# Substitutions in a minibinder against phosphoglycolate phosphatase

The target is phosphoglycolate phosphatase from Clostridia. Its binding site spans several helices and a loop, offering nonpolar side chains and exposed backbone alongside charged groups.

Target sequence: MDSIIFDVDGTLWNSTEIVAKAWSEVVRLEPDIHVEITASSLTPLFGKILPEIAQALFPKESKERQLNLINKCCEKEHQFLLKETAPVYPRLEDTLKILSQKYPLYIVSNCQSGYVEVFLQSTGYDHYFKGHLCSGDTGMPKGPNIVQLMKTHRLKSPIYIGDTLGDYTASKEAGIPFVYASYGFGEVPDYDYTIAEPYDLVSLFSK

Starting sequence of the 66-residue minibinder: MTKREKLVQNLQVALEYAGNPELFDKYLKEIEGMSEKEIIDFTAEVLKENGFSDETVELLKMIKLQ

Predicted starting complex, target first:
């Protein structure tokens, strides 16, 4: 193992409450859109690529309008998350501090462009990470982005930390070990390791 | 890295992920004279031919290059 790659939502922080407020504000300004958005309604959607989320939220709208709405939602959530830091999972900073002394740390997420930067700025954790990539920047989903990040940084044996079926699938397709964050949003059919909190990574990989 | 170089890298990674890395040299020749938008459209066709979802193709078309 030469590096660690993280998801963000459901793995590093839980942004669902703040994002639900931001997306609700956008939707409220659309008089013909009658979608209720809550933290609980977002939980099953987090981790998907934006067109999938837009299809789930706005299934009666044209593809063009779905993408326009979800882009407005994403712009609003960036404003909200910079004003208020979402709750990080227990002992996250202690975990990142210890792990970054032994391994280069990275982020790969199915989020919009700018979201990882918002996470890093809002938490102040930029200095723990060596790089990041997201689907909004590349136009590619998580699996291909893991492969691309591995090429860019010459990673031979990374592990992936995530919390959803999409994370499991992407890890398997990229041919790297999967660590299941059981405290996050989703359930997975299998994993190479599991953690009940971020600090368990220290026990597993930083003895 | 330029915007064009990033798009070409996306095509390469898409082919590798699809299990067809050998096609990259051929496709690199085909896109040589294309605009950035044309390369996006070409990569979108590659994704569709390799069984990627319509939502993944829509994702590719959402990216803004500056």
């Amino acid at each position: 193992m030469d590096s660690i790659i993280f998801d963000v939502d459901g793995t590093l922080w839980n942004s669902t409450e703040i994002v639900a407020k931001a997306w609700s504000e956008v939707v409220r300004l659309e008089p013909d859109i009658h979608v209720e958005i809550t933290a609980s309604s977002l939980t099953p959607l987090f981790g998907k690529i934006l067109p999938e989320i837009a299809q789930a939220l706005f299934p009666k709208e044209s593809k063009e309008r779905q993408l326009n709405l979800i882009n407005k939602c994403c712009e609003k959530e960036h404003q909200f998350l910079l004003k208020e830091t979402a709750p990080v999972y227990p002992r996250l900073e202690d975990t990142l501090k210890i792990l970054s002394q032994k391994y280069p740390l990275y982020i790969v997420s199915n989020c919009q462009s700018g979201y990882v930067e918002v996470f890093l700025q809002s938490t102040g954790y930029d200095h723990y990470f060596k790089g990041h990539l997201c689907s909004g920047d590349t136009g590619m989903p998580k699996g291909p982005n893991i492969v691309q990040l591995m090429k860019t940084h010459r990673l031979k044996s990374p592990i992936y930390i995530g919390d959803t079926l999409g994370d499991y699938t992407a890890s398997k397709e990229a041919g790297i070990p999967f660590v299941y964050a059981s405290y996050g949003f989703g359930e997975v059919p299998d994993y190479d390791y599991t953690i009940a909190e971020p600090y368990d990574l220290v026990s597993l990989f930083s003895k | 890295m330029t915007k064009r170089e990033k798009l070409v890298q996306n095509l390469q990674v898409a082919l590798e992920y699809a299990g067809n890395p050998e096609l990259f040299d051929k496709y690199l020749k085909e896109i040589e004279g294309m605009s950035e938008k044309e390369i996006i459209d070409f990569t979108a066709e590659v994704l569709k031919e390799n069984g990627f979802s319509d939502e993944t193709v829509e994702l590719l078309k959402m990216i803004k290059l500056q």

Binder helix 1 lies against target P144, V147, Q148, K151 and E173. Binder helix 4 bridges the region around target P51 and the target loop G139–M140–P141, which binder helix 3 also reaches. All structures and binding effects here are inferred by computation, not observed in experiments. Each mutant is compared with the parent sequence, meaning the best design up to that point, and every substitution is in the binder.

## L47M and T56D

With L47M and T56D, the mutant is expected to be a much stronger binder, and it becomes the parent sequence. Both positions keep their partners: target M140 for position 47 in helix 3, and target P141 for position 56 in helix 4. Elsewhere, binder F52 settles against target P141 and P144, and binder Q9 gains a hydrogen bond to target Q148. The pair may improve the overall seating, though this mutant cannot separate their contributions.

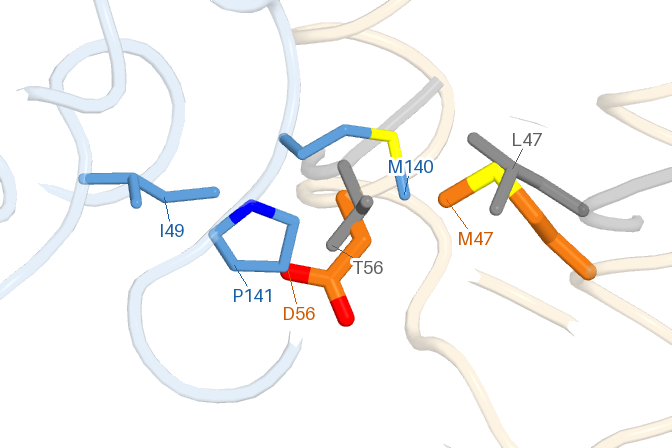
T56D and L47M near target I49, M140 and P141, with old side chains gray, new ones orange and target residues blue. Throughout, dashed lines are the polar contacts of just the one model drawn; the description keeps to bonds found in a majority of the models.

## I63V

I63V is expected to give a stronger binder and is carried forward. Valine, like isoleucine, rests against target T138 and G139, while binder V13 gains contact with target V147 and binder L65 with target T138. The smaller side chain may let helix 4 sit more snugly.

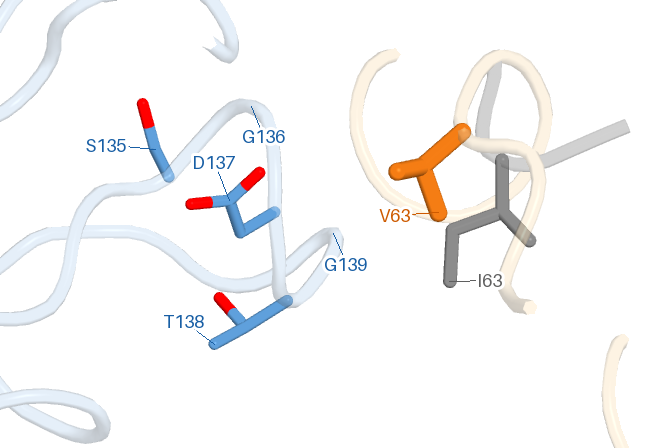
I63V beside target S135 through G139.

## Q9Y and E55R

Combining Q9Y with E55R yields what is expected to be a much weaker binder. In the parent sequence, Q9 hydrogen-bonds to target Q148 and E55 lies against target P51 and E52. The mutant cannot be placed reliably on the target, so contacts cannot explain the result.

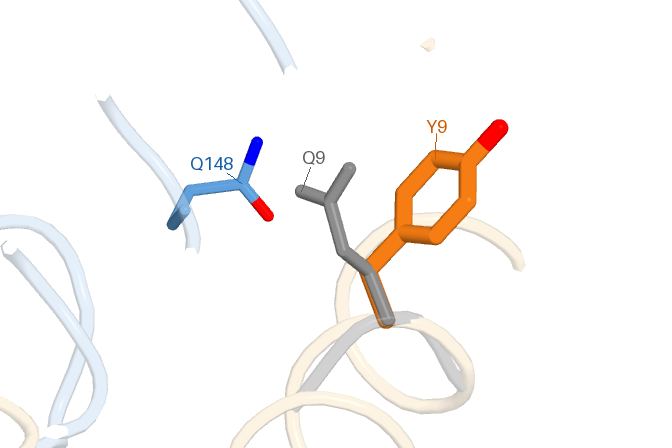
Q9Y near target Q148, with the mutant overlaid on the parent's pose.

## E16F and L60F

The E16F, L60F mutant is expected to be a far weaker binder. Its bound arrangement is uncertain, but phenylalanine cannot reproduce the salt bridge from binder E16 to target K151, a plausible cost. Binder L60 hydrogen-bonds to target G139 through the backbone, a link that need not depend on the side chain.

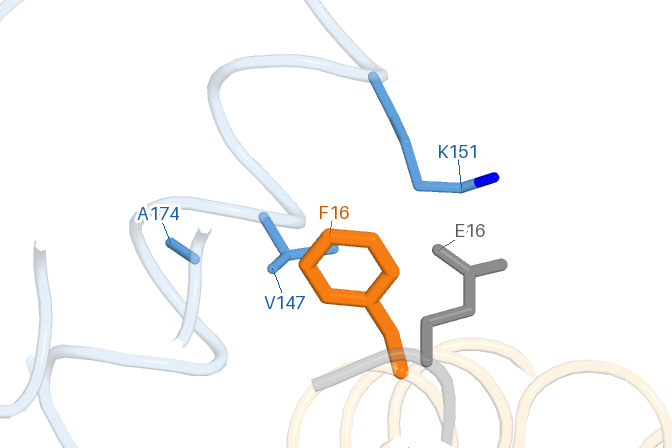
E16F near target V147, K151 and A174, superimposed on the parent's pose.

## F52I and L60F

A much weaker binder is expected from F52I with L60F. Isoleucine in the binder's loop gives up the contacts F52 makes with target P141 and P144. Binder F60 keeps the backbone bond and adds packing against target G139 and M140, while binder N10 loses its hydrogen bond to target T138. Aromatic rings pair well with prolines, so removing F52 is a reasonable suspect.

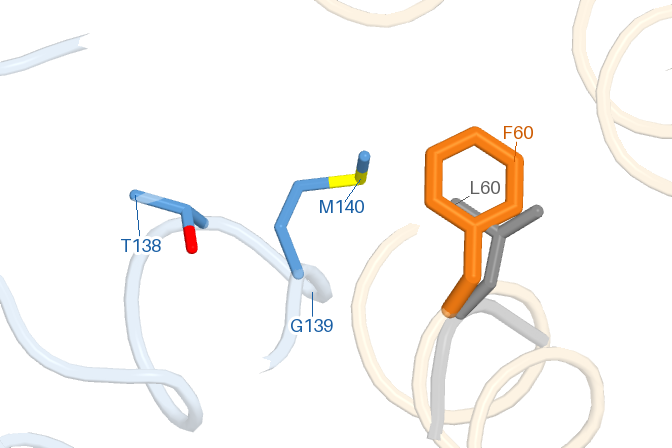
L60F beside target T138, G139 and M140.

## Q12D

Q12D alone is expected to make a much weaker binder. Either residue only grazes target K151, so local contacts do not explain the drop. Farther away, binder M47 loses its packing against target M140, and binder L60 its backbone bond to target G139. Aspartate is a poor helix former and might disturb the seating through helix 1.

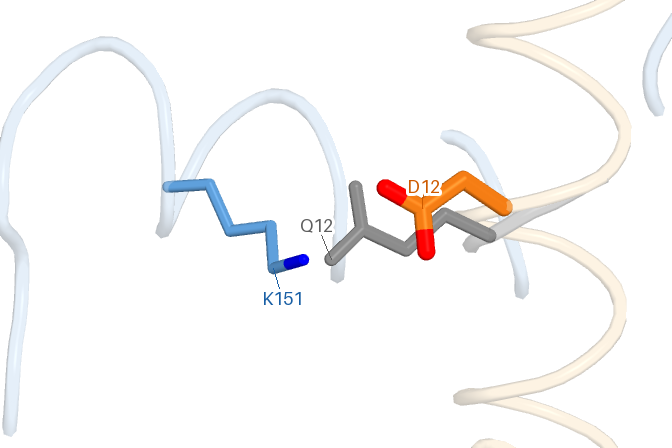
Q12D near target K151.

## A14V and L59W

The mutant carrying A14V and L59W is expected to be a far weaker binder. Position 14 remains at the fringe of target M140. Binder L59 nestles among target I49, P51, S135 and the G139–P141 loop. Tryptophan reaches target L50 and G136 and hydrogen-bonds to the S135 backbone, but leaves M140 and P141. The large ring may fit too awkwardly for its new bond to compensate.

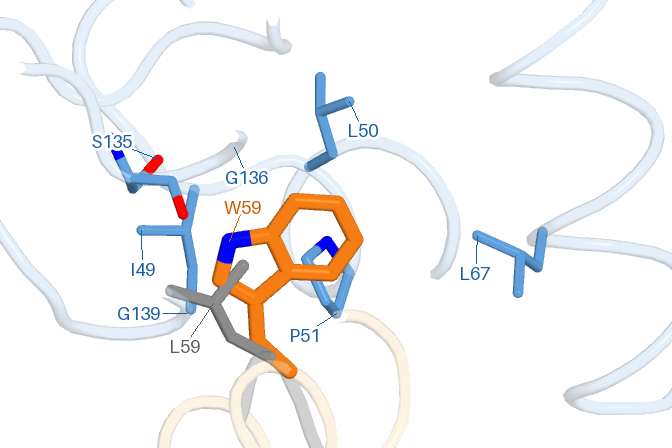
L59W among target I49, L50, P51, S135, G136 and G139.

## L59A and L65M

Together, L59A and L65M are expected to produce a much weaker binder. Of leucine's many partners, binder A59 retains only target P51, and M65 does not sustain the contact L65 makes with target T138. Alanine probably leaves a central hollow unfilled, although either substitution could contribute.

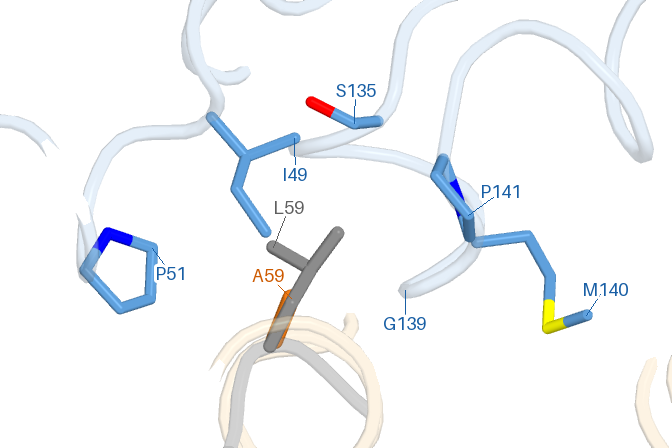
L59A among target I49, P51, S135 and G139 through P141.

## Q12N and F52D

Q12N with F52D is expected to be a much weaker binder, and no dependable bound structure emerges. In the parent sequence, Q12 is marginal to target K151, whereas F52 covers target P141 and P144. A small, charged aspartate would seem a poor partner for those nonpolar rings.

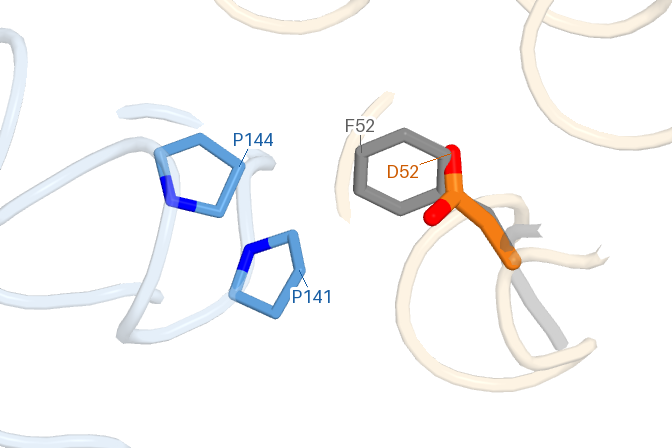
F52D near target P141 and P144, overlaid on the parent's pose.

## Q9E and D56Q

For Q9E with D56Q, the expectation is a far weaker binder. Binder E9 loses the hydrogen bond to target Q148, and binder V13 and Y17 withdraw from target V147. Binder Q56 keeps target P141 and adds I49, while binder E55 forms a salt bridge with target K63. These gains apparently do not offset the looser packing of helix 1.

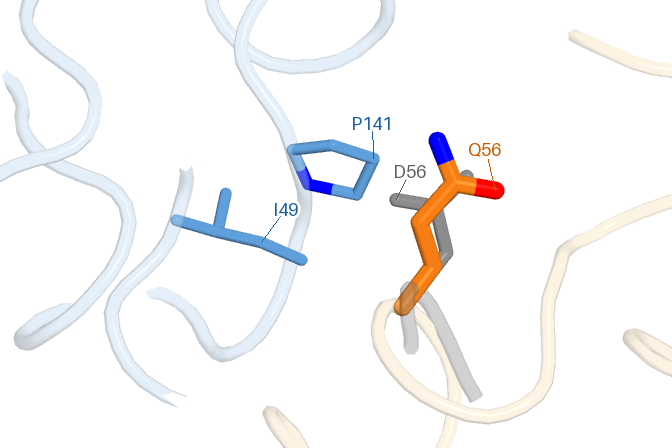
D56Q beside target I49 and P141.

## Q9Y and V63T

Pairing Q9Y with V63T is expected to give a much weaker binder, whose placement is unresolved. Tyrosine replaces the amide that bonds to target Q148, and threonine introduces a hydroxyl where valine meets target T138 and G139. Both Q9Y mutants fare poorly, which casts suspicion on tyrosine without isolating it.

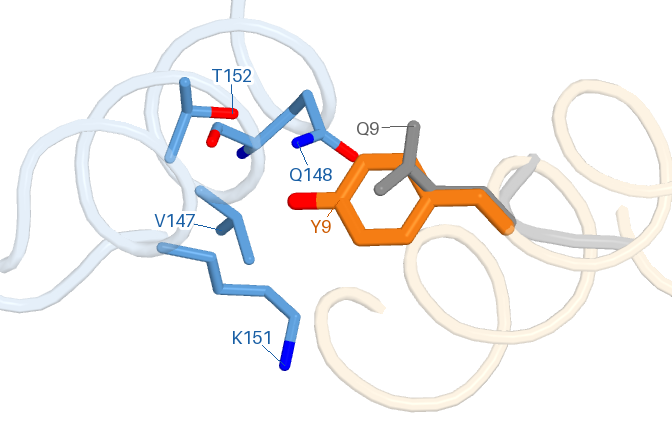
Q9Y near target V147, Q148, K151 and T152, superimposed on the parent's pose.

## M47L

The reversion M47L is expected to be a much weaker binder. Methionine lies against target M140, whereas leucine scarcely reaches it in this background. The single substitution isolates the value of binder M47, whose longer, unbranched side chain probably adapts better to the target loop.

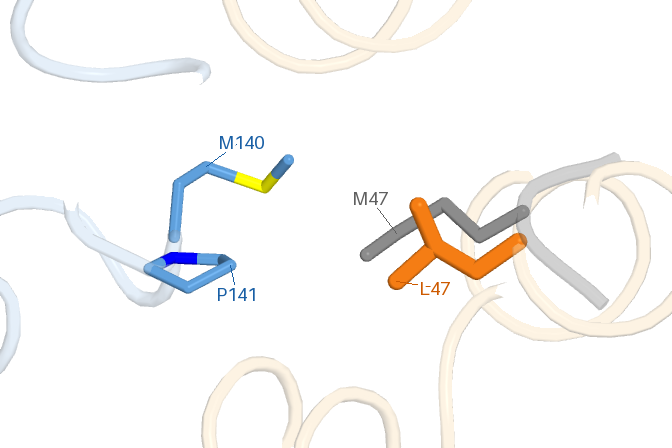
M47L beside target M140 and P141.

## Q9L and E55N

The Q9L, E55N mutant is expected to be a stronger binder and becomes the parent sequence. Binder L9 keeps contact with target Q148 without the hydrogen bond, so that bond appears dispensable here. Binder N55 leaves target P51, stays against target E52 and gains a hydrogen bond to target Q55. Removing a negative charge beside target E52 may also help, but neither substitution can be credited alone.

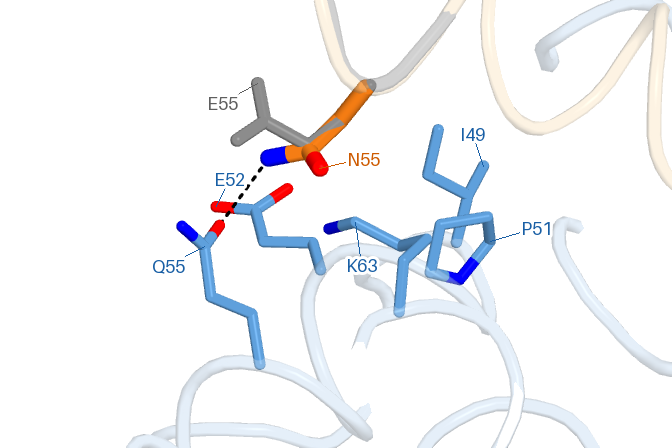
E55N among target I49, P51, E52, Q55 and K63.

## Y17F

A far weaker binder is expected from Y17F. Without the hydroxyl, the ring still meets target G143, P144 and E173 but loses V147, A170 and A174. Binder V13 and E16 also part from target V147. The parent's tyrosine shows no hydrogen bond to the target, so its advantage may lie in reach and in positioning helix 1.

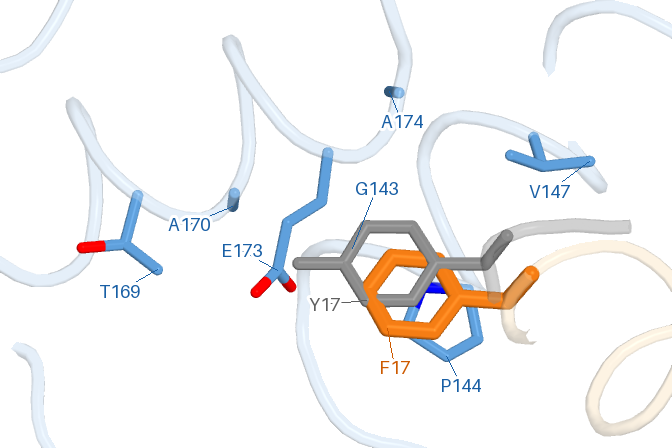
Y17F among target G143, P144, V147, A170, E173 and A174.

## L59Q and L60F

With L59Q and L60F, the mutant is expected to be about as strong a binder as the parent sequence, which is retained. Binder Q59 keeps target I49, P51 and S135 but releases the G139–P141 loop. Binder F60 preserves the backbone bond and now covers target G139 and M140. One position may thus supply the packing its neighbor gives up.

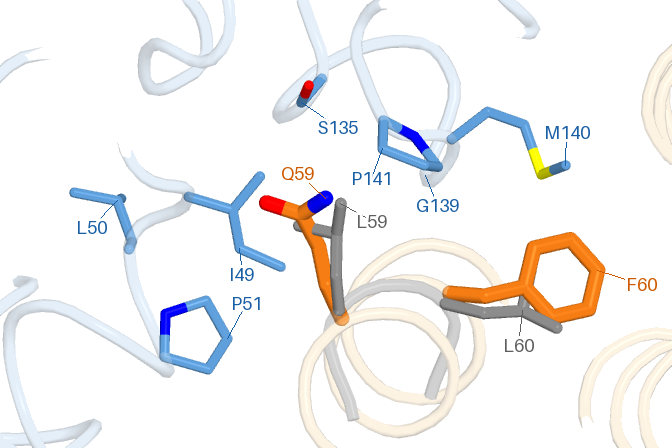
L59Q and L60F near target I49, P51, S135 and G139 through P141.

## F52M and E58S

F52M plus E58S is expected to make a much weaker binder. Binder M52 finds no lasting contact in place of target P141 and P144. The short S58 keeps target P51 but, unlike glutamate, misses target K63 and L67. Either loss could matter, and methionine seems no more able than isoleucine to stand in for the ring.

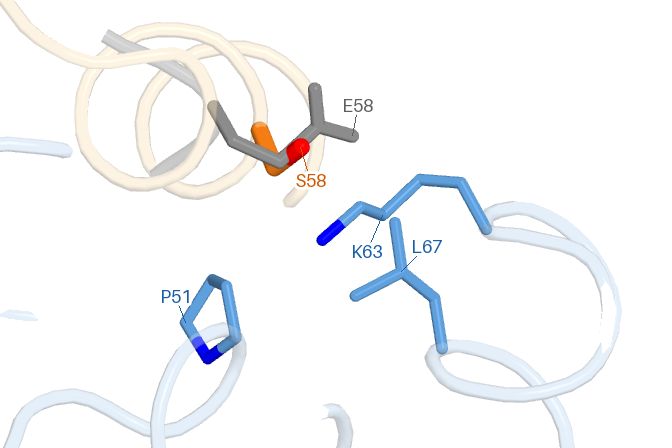
E58S near target P51, K63 and L67.

## Q12I and L60M

The mutant with Q12I and L60M is expected to be a weaker binder. Position 12 still only brushes target K151, and M60 adds packing against target G139 to the existing backbone bond. Binder E16 loses its packing against target K151, a possible cost that cannot be assigned to either substitution.

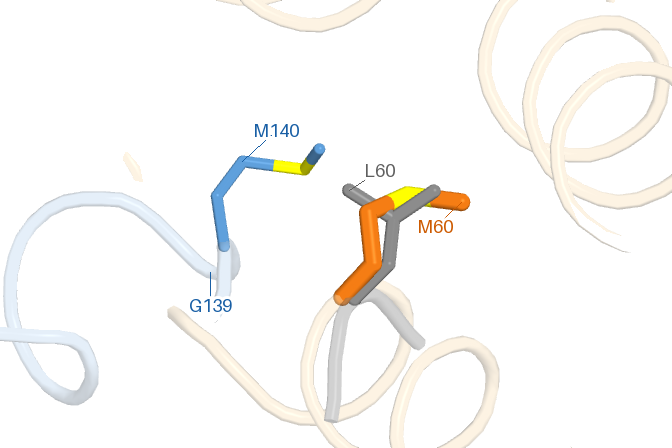
L60M beside target G139 and M140.

## M62G and K64R

M62G with K64R is expected to be a far weaker binder. Glycine surrenders methionine's packing against target L50, P51 and L67, and arginine loses lysine's faint contact with target D137 and T138. The binder shifts, with its L9 moving from target Q148 to T138. Glycine may both remove a nonpolar anchor and loosen helix 4.

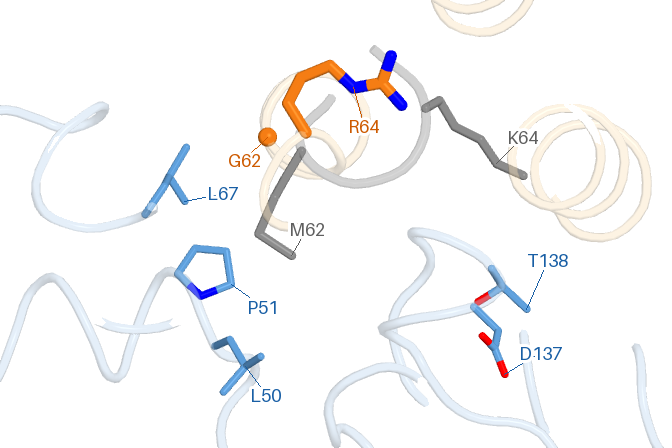
M62G and K64R near target L50, P51, L67, D137 and T138.

## The design with Q9L, L47M, E55N, T56D and I63V

The best design carries these five substitutions. It is expected to be a much stronger binder than the starting sequence, and its interface is predicted with confidence.

Final sequence: MTKREKLVLNLQVALEYAGNPELFDKYLKEIEGMSEKEIIDFTAEVMKENGFSDNDVELLKMVKLQ

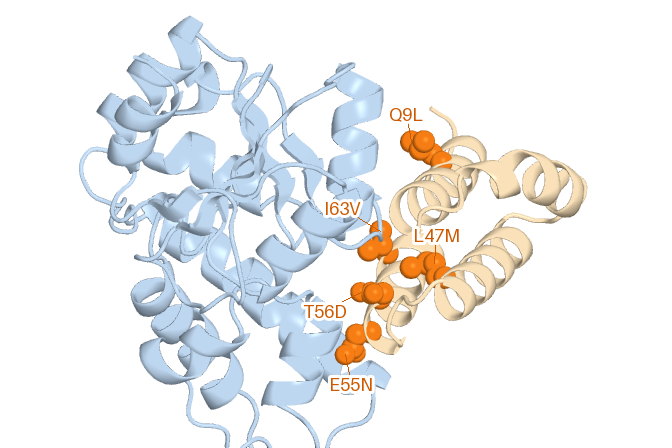
The whole final complex, with the target pale blue, the binder pale orange and side chains that differ from the start as orange spheres.

## What this target wants from a binder

Around the target's G139–P141 loop, the predictions favor closely fitted nonpolar side chains: methionine over leucine at binder position 47, valine over isoleucine at 63, and apparently an aromatic ring at 52 against target P141 and P144. Binder N10 and the L60 backbone supply hydrogen bonds to the target backbone, and binder D56 rests against target P141.

Toward target P51, they favor a medium-sized side chain at binder position 59, either leucine or, alongside F60, glutamine. Binder E58 and M62 extend to target L67, and the neutral amide of binder N55 meets target Q55. On helix 1, the favored arrangement places L9 and V13 against target Q148, pairs E16 with target K151, and keeps tyrosine at 17.

The predictions most clearly disfavor Q12D, Y17F and M47L, each tested alone. Paired substitutions also caution against tyrosine at 9, losing the charge at 16 or the ring at 52, very large or very small residues at 59, and glycine at 62. New polar contacts seem to be worth little when established packing is lost along the way.